Q: The target is a polymerase nucleotidyl transferase domain-containing protein, possibly a single domain of it.

Target sequence: MTEHYSKTIDEIVRRITEKISPLKVILFGSYAYGSPTKDSDIDLLVIKESSLPRHHRAKEVRRILRGMKVAVDIIVYTPEEIKKWEGVDTAFITGVLKKGKILYG

Starting nanobody, numbered sequentially along the chain: QVQLVESGGGLVQSGDSLRLSCTASGRLSIIKYVGWYRQAPGKRRELVADIYGKSITNYADSVKGRFTISRDNTKDTVYLQMNSLKPEDTAVYYCNAFDPQLMEEYWGKGTQVTVSS

Predicted structure:
């Protein structure tokens, strides 16, 4: 069970790091601190410099992951956006940064 | 833009139950992160419970075992079931949603819960 997730996550990270050179990749959600099932998405926060609007950034990453047999939910923030929210009391971003598993960077 | 409207608050006695509802004016089903916060007079707003996706829940220590968060995306509604209420639970309860793709946060106007001893 967990070995299947690990190999898939390792391949996802490899593709992302080779193709777009992120600063950091963080796993969150059920695969990081929940009880994942076969139908669970793999939730990733990718920290990367980008001039694209936020809602367009995930498209590039999803294209890189095309052909994977798993659903991946991808959020891409810039370092500046992370720093801007540092110290802002928002449960989502704070939770991801505190509880998430750093996969790269 | 998502607007959130809370309902179900009121005045109850210690030990009673209440169920709060938060109805979204948009498609809440797209927004994976939703939660409930509360603020008592003179205190900071604090997280009560949140839910990410279908089933990843988190609760403040003070409400664990008494409160349950759930969502029904077909009704664009988030619920907070509050059992065994205590005077310390008296607060304005706010619904919150966060769209991580847009980095946009949405808050309701709140609903008052008052628990008398």
């Amino acid at each position: 069970m967990t070995e299947h997730y690990s190999k898939t996550i390792d391949e996802i990270v490899r593709r992302i790091t080779e193709k777009i050179s992120p600063l950091k990749v963080i796993l969150f959600g059920s695969y990081a601190y929940g009880s994942p099932t076969k139908d669970s998405d793999i939730d990733l926060l990718v920290i990367k410099e980008s001039s694209l609007p936020r809602h367009h950034r995930a498209k590039e990453v999803r294209r890189i992951l095309r052909g994977m047999k798993v659903a991946v939910d991808i959020i891409v923030y810039t370092p500046e956006e992370i720093k801007k929210w540092e110290g802002v009391d928002t449960a989502f971003i704070t939770g991801v940064l505190k509880k998430g598993k750093i996969l790269y960077g | 833009q998502v607007q959130l409207v809370e309902s179900g608050g009121g005045l109850v006695q210690s030990g009673d139950s209440l169920r709060l509802s938060c109805t979204a004016s948009g498609r809440l089903s797209i927004i994976k992160y939703v939660g409930w916060y509360r603020q008592a007079p003179g205190k900071r707003r604090e997280l009560v419970a949140d839910i990410y996706g279908k089933s990843i829940t988190n609760y403040a220590d003070s409400v664990k075992g008494r409160f349950t968060i759930s969502r029904d995306n077909t009704k664009d509604t988030v619920y907070l079931q509050m059992n065994s209420l205590k005077p310390e639970d008296t607060a304005v309860y706010y619904c919150n949603a966060f769209d991580p793709q847009l980095m946009e946060e949405y808050w309701g106007k709140g609903t008052q819960v008052t628990v008398s001893s």

All structures and binding effects discussed here are computed, with nothing measured. What does Q101D in the binder's CDR3 do?

A: It ranks worse than the starting design, which stays the baseline. The Q101 side chain hydrogen-bonds to the backbone of target I74, whereas the aspartate design has no reliable pose. Aspartate is shorter and cannot donate a hydrogen bond, and its charge may be unwelcome near target D73.

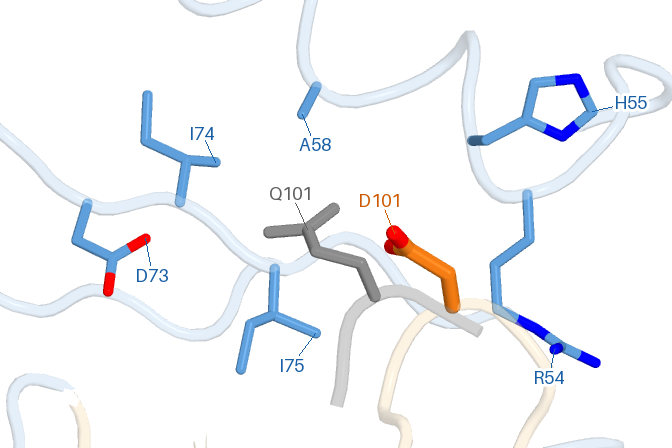
Q101D near target R54, H55, D73 and I74, with the old side chain gray, the new one orange and target residues blue. Dashes in these pictures mark polar contacts in a single prediction; only those that persist from model to model count as bonds in the text.

Q: What about K32H in CDR1?

A: Predicted affinity decreases. K32 forms salt bridges with an acidic cluster on the target, D41, D43 and D73. Histidine is shorter and mostly uncharged, so it probably cannot replace that attraction, and the binder's placement becomes uncertain.

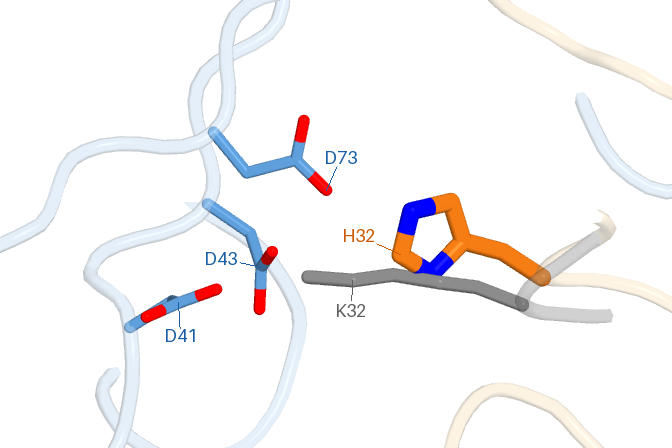
K32H beside target D41, D43 and D73.

Q: How does M103E in CDR3 fare?

A: This edit is predicted to be damaging. M103 nestles among target R54, Y77, E81 and W85, and no dependable pose emerges with glutamate. Although it could in principle pair with R54, it would also bring negative charge close to E81 and to aromatic rings that likely prefer a nonpolar neighbor.

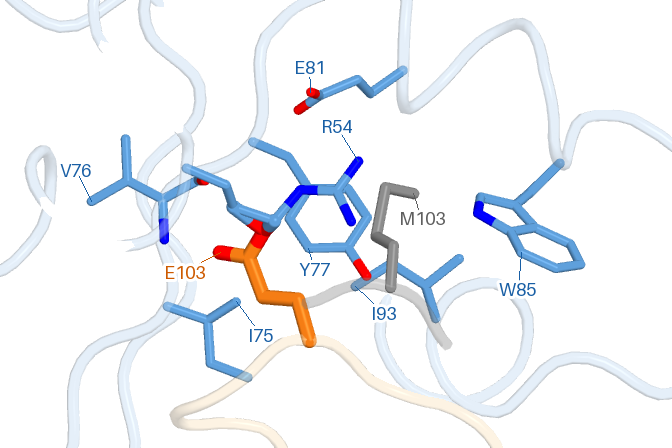
M103E among target R54, Y77, E81 and W85.

Q: And Y52W in CDR2?

A: It ranks worse. Y52 lies against target F28, G29, D43 and F92 and hydrogen-bonds to D43. Tryptophan is still aromatic, but it is broader and has no hydroxyl, so it may fit this site poorly. The resulting pose is too uncertain to confirm that.

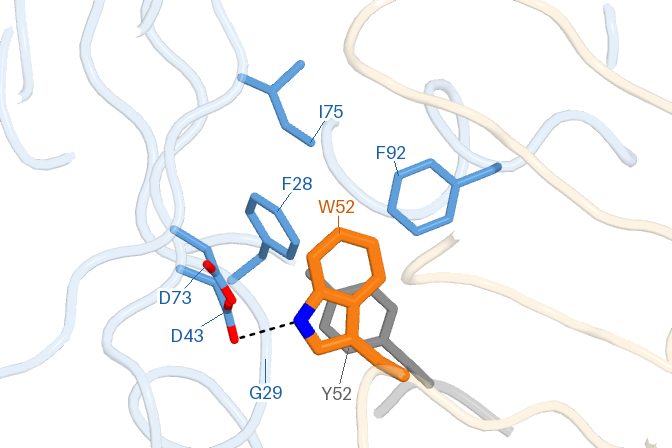
Y52W near target F28, G29, D43 and F92.

Q: What happens with P100I in CDR3?

A: Predicted affinity increases, and this design becomes the baseline. Like proline, isoleucine touches target I75 and F92 and makes a backbone hydrogen bond to target Y77. Since the partners are unchanged, the contacts alone don't explain the gain. Isoleucine may fill the hydrophobic space better or let the loop settle more comfortably.

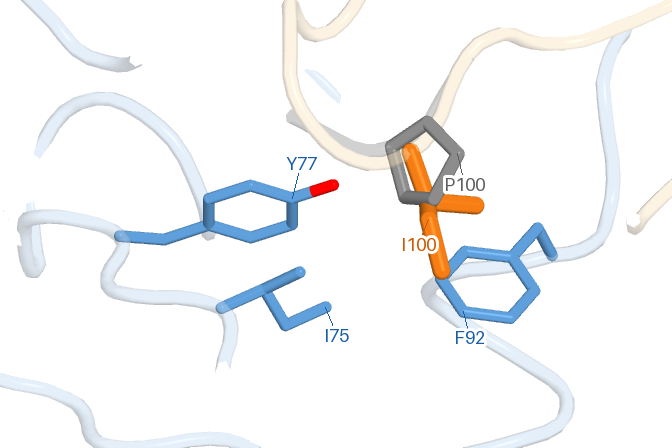
P100I beside target I75, Y77 and F92.

Q: How does I56F in CDR2 compare with that baseline?

A: It ranks far worse. I56 rests against target G29, S30 and Y33, while the phenylalanine design cannot be placed with confidence. Glycine and serine leave the target's backbone close to the surface here, so there is probably little room for a large, rigid ring.

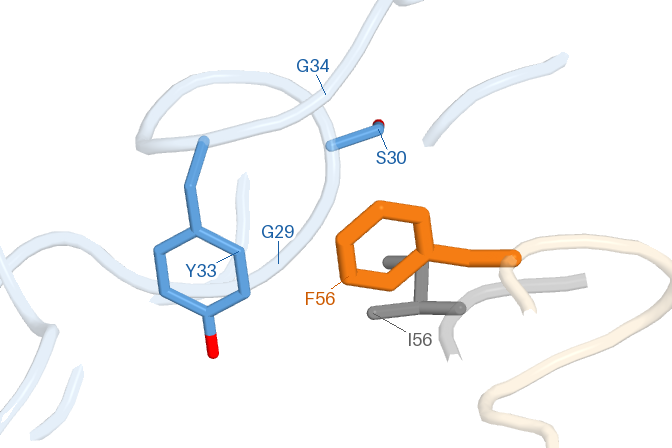
I56F near target G29, S30 and Y33.

Q: What does F98W in CDR3 do?

A: Predicted affinity is lower. Phenylalanine and tryptophan both contact target W85 and F92, so no lost partner accounts for the drop. Perhaps the larger ring sits less comfortably against those aromatics.

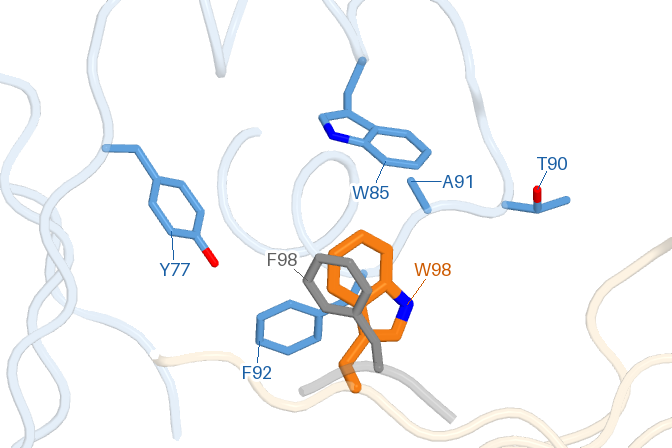
F98W beside target W85 and F92.

Q: And M103G in CDR3?

A: It is predicted to be severely damaging. In this baseline, M103 reaches target R54, Y77, E81, W85 and I93. Glycine removes the entire side chain, and no convincing pose remains. That suggests the site needs filling, though a floppier loop could also contribute.

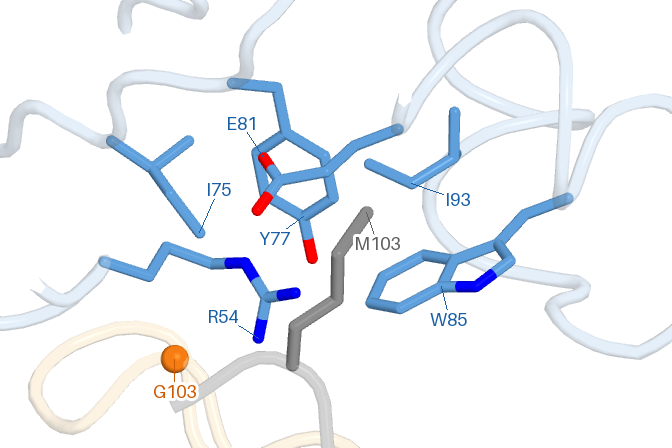
M103G among target R54, Y77, E81, W85 and I93.

Q: What is the effect of Y52P in CDR2?

A: Predicted affinity decreases sharply, and the pose is unreliable. Proline offers neither the aromatic face that tyrosine presents to target F28 and F92 nor the hydroxyl for bonding to D43. It also constrains the backbone and could distort CDR2.

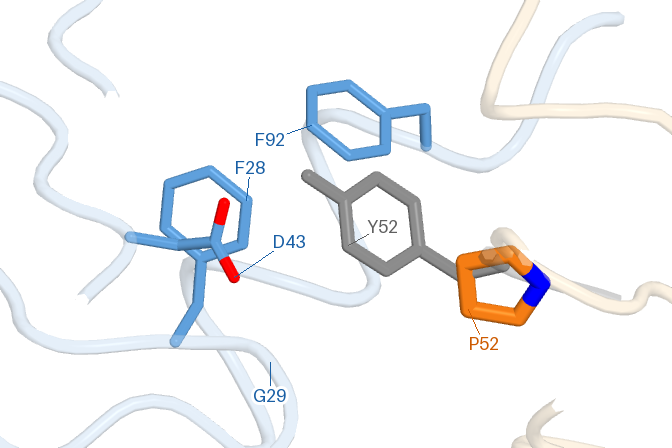
Y52P laid onto the earlier design's pose, near target F28, G29, D43 and F92.

Q: How about L102E in CDR3?

A: The design ranks worse. L102 touches target H55 and hydrogen-bonds through its backbone to target R54. Glutamate might seem a natural partner for that arginine, but it yields no trustworthy pose. Leucine's nonpolar contact may be worth more here than a possible charge pair.

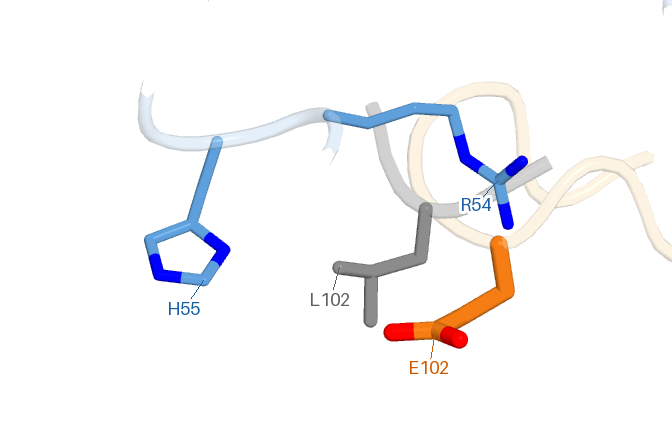
L102E beside target R54 and H55.

Q: What about Y33L in the binder's CDR1?

A: It is predicted to be tolerated, ranking about level with the baseline, and is not carried forward. Leucine keeps the tyrosine's contact with target F92, although the binder's framework Y37 loses touch with target T90. A hydrophobic side chain seems sufficient here, even without a ring.

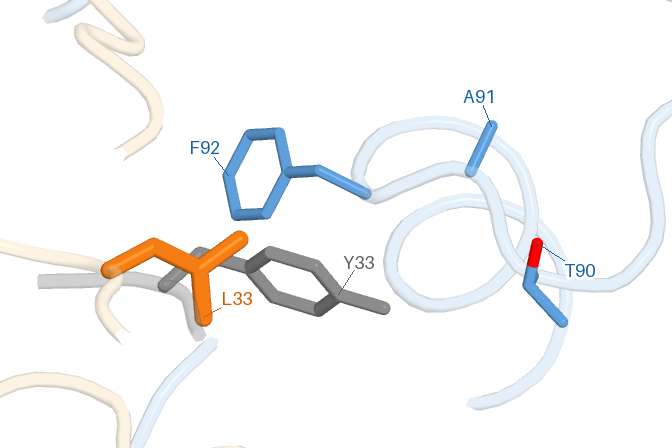
Y33L near target T90, A91 and F92.

Q: How does Y52N in CDR2 fare?

A: Predicted affinity is lower. Asparagine makes no lasting contact in place of tyrosine's with target F28, G29, D43 and F92, and the binder shifts. Binder Y33 now meets target F28 and binder K54 forms a salt bridge with target D41, but binder I56 comes away from target G29, S30 and Y33. The new contacts apparently do not compensate. Taken with tryptophan and proline, this suggests the site suits tyrosine's particular size and shape.

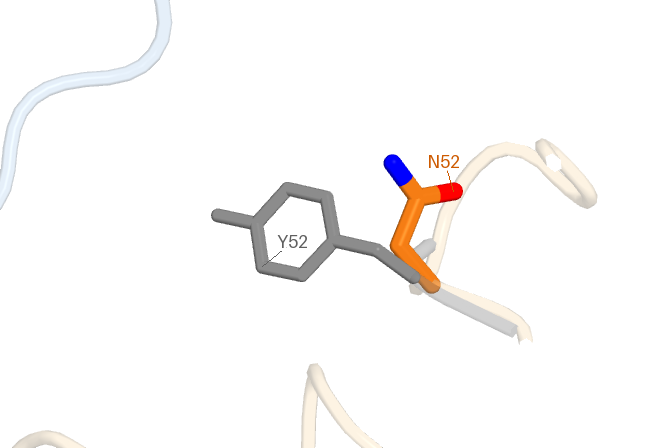
Y52N with the old binder laid onto the new pose, where no target residue is close enough to be drawn.

Q: And F98N in CDR3?

A: It ranks far worse. A small polar amide replaces the ring that lies against target W85 and F92, and the binder has no well-defined placement. Because tryptophan costs less, hydrophobic ring contact seems to be the main need, with phenylalanine the better fit.

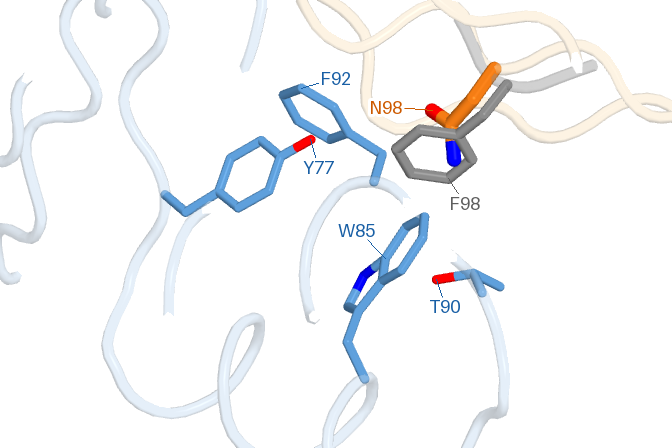
F98N near target W85 and F92.

Q: What happens with I56A in CDR2?

A: The edit is predicted to be advantageous and joins P100I in the baseline. Where isoleucine presses on target G29, S30 and Y33, alanine only grazes G29, S30 and D43, and the pose shifts. Binder Q101 gains a backbone hydrogen bond to target R54 and contact with H55. Meanwhile, binder Y52 loses its contact with G29 and its hydrogen bond to D43, and binder I100 leaves F92. Less bulk at position 56 may let the whole binder seat itself better, even at the cost of some contacts.

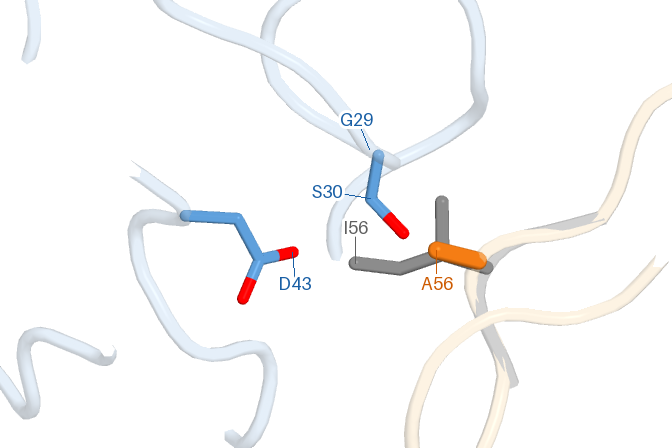
I56A with the old binder laid onto the new pose, near target G29, S30 and D43.

Q: What does A56V do at that same position?

A: Predicted affinity decreases. Valine restores the contacts with target G29, S30 and Y33, along with the Y52 hydrogen bond to target D43 and the I100 contact with target F92. However, binder Q101 loses its hold on target R54 and H55. This largely reverses the previous changes and supports the idea that a small residue at 56 permits a better overall fit.

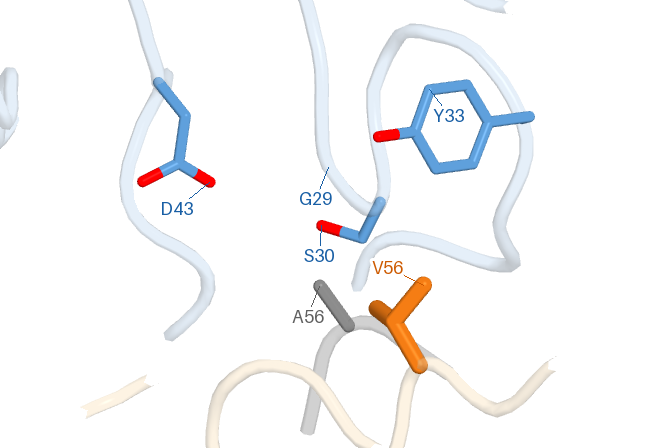
A56V near target G29, S30, Y33 and D43.

Q: How about M103K in CDR3?

A: Predicted affinity is much lower. Methionine now contacts target R54, Y77 and E81, and lysine leaves the pose unresolved. It has similar reach and could pair with E81, but would put positive charge near R54. With glutamate and glycine also ranking worse, the site appears to favor a long, uncharged side chain.

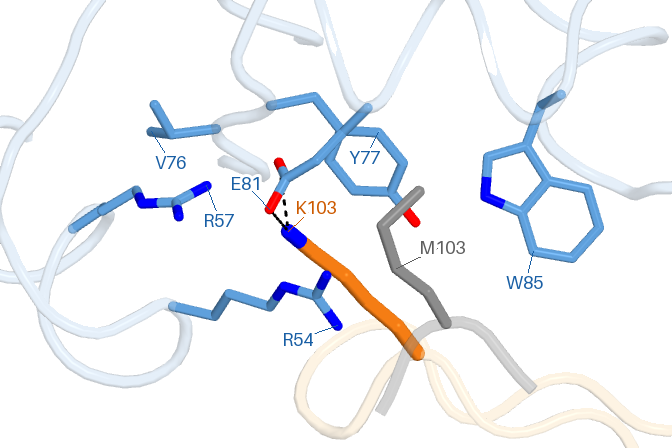
M103K among target R54, Y77, E81 and W85.

Q: What is the effect of E105Q in CDR3?

A: It ranks better and is added to the baseline. Both side chains lie against target W85. Elsewhere, binder I100 regains contact with target F92, while binder Y37 loses a hydrogen bond to the backbone of target T90. Glutamine has nearly the same shape as glutamate, so the benefit plausibly comes from removing charge beside a hydrophobic surface.

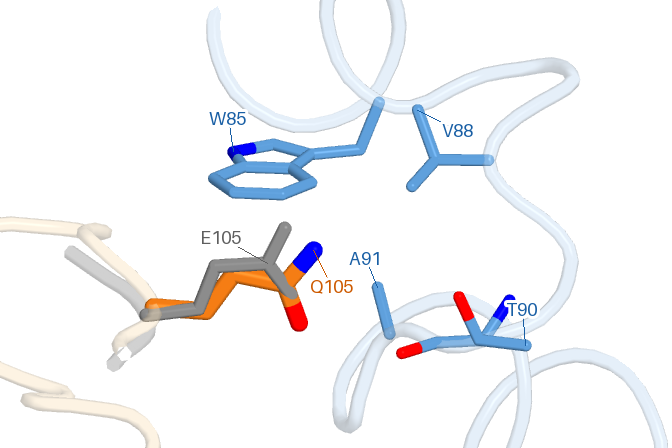
E105Q near target W85, V88, T90 and A91.

Q: And K32H in CDR1, on this baseline?

A: Predicted affinity is essentially unchanged, and lysine is retained. Here K32 touches and forms a salt bridge with target D73 alone. Histidine only brushes D73, and binder Y52 loses contact with it. The same edit is damaging in the starting design, where lysine also engages D41 and D43, so its cost seems to depend on the pose and the rest of the interface.

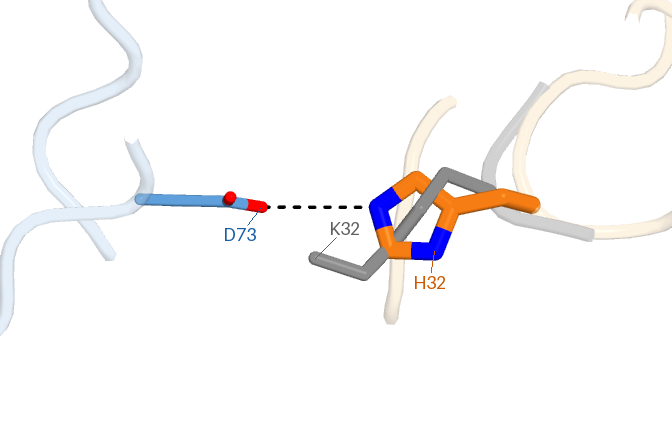
K32H beside target D73.

Q: Which design is best overall?

A: The one carrying I56A, P100I and E105Q. It ranks far better than the start, and its interface is predicted with confidence.

Its sequence is: QVQLVESGGGLVQSGDSLRLSCTASGRLSIIKYVGWYRQAPGKRRELVADIYGKSATNYADSVKGRFTISRDNTKDTVYLQMNSLKPEDTAVYYCNAFDIQLMEQYWGKGTQVTVSS

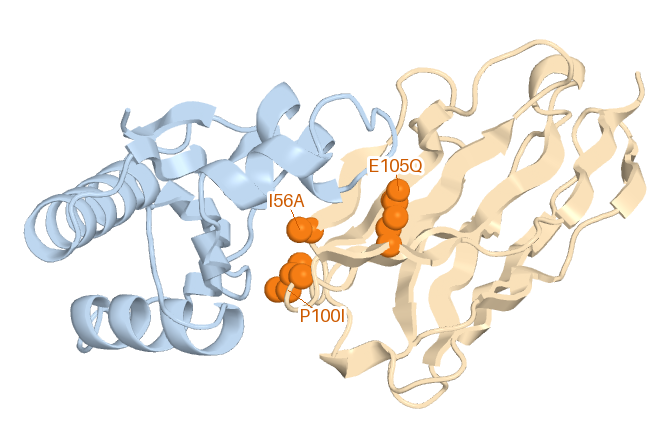
The final complex, with the target pale blue, the binder pale orange and side chains that differ from the start as orange spheres.

Q: What does this target want from a binder?

A: The predictions favor well-fitted, uncharged side chains over the target surface formed by F28, I75, Y77, W85 and F92. On the binder, that means tyrosine at 52, phenylalanine at 98, isoleucine at 100 and methionine at 103, with neutral glutamine at 105. Position 33 accepts tyrosine or leucine.

They also favor glutamine at 101 and leucine at 102, where CDR3 hydrogen-bonds to target R54 and H55. A small alanine at 56 appears to help that stretch engage. Lysine at 32 pairs with target D73, though it matters less in the final design. The framework contributes too, with binder Y37 and W107 on target T90 and binder R44 paired with target D89, and CDR2's D50 pairs with target K99. No edit tests these residues directly.

The predictions disfavor bulk at 56, a larger ring or a small polar residue at 52 or 98, proline at 52, acidic residues at 101 and 102, and either charge or glycine at 103.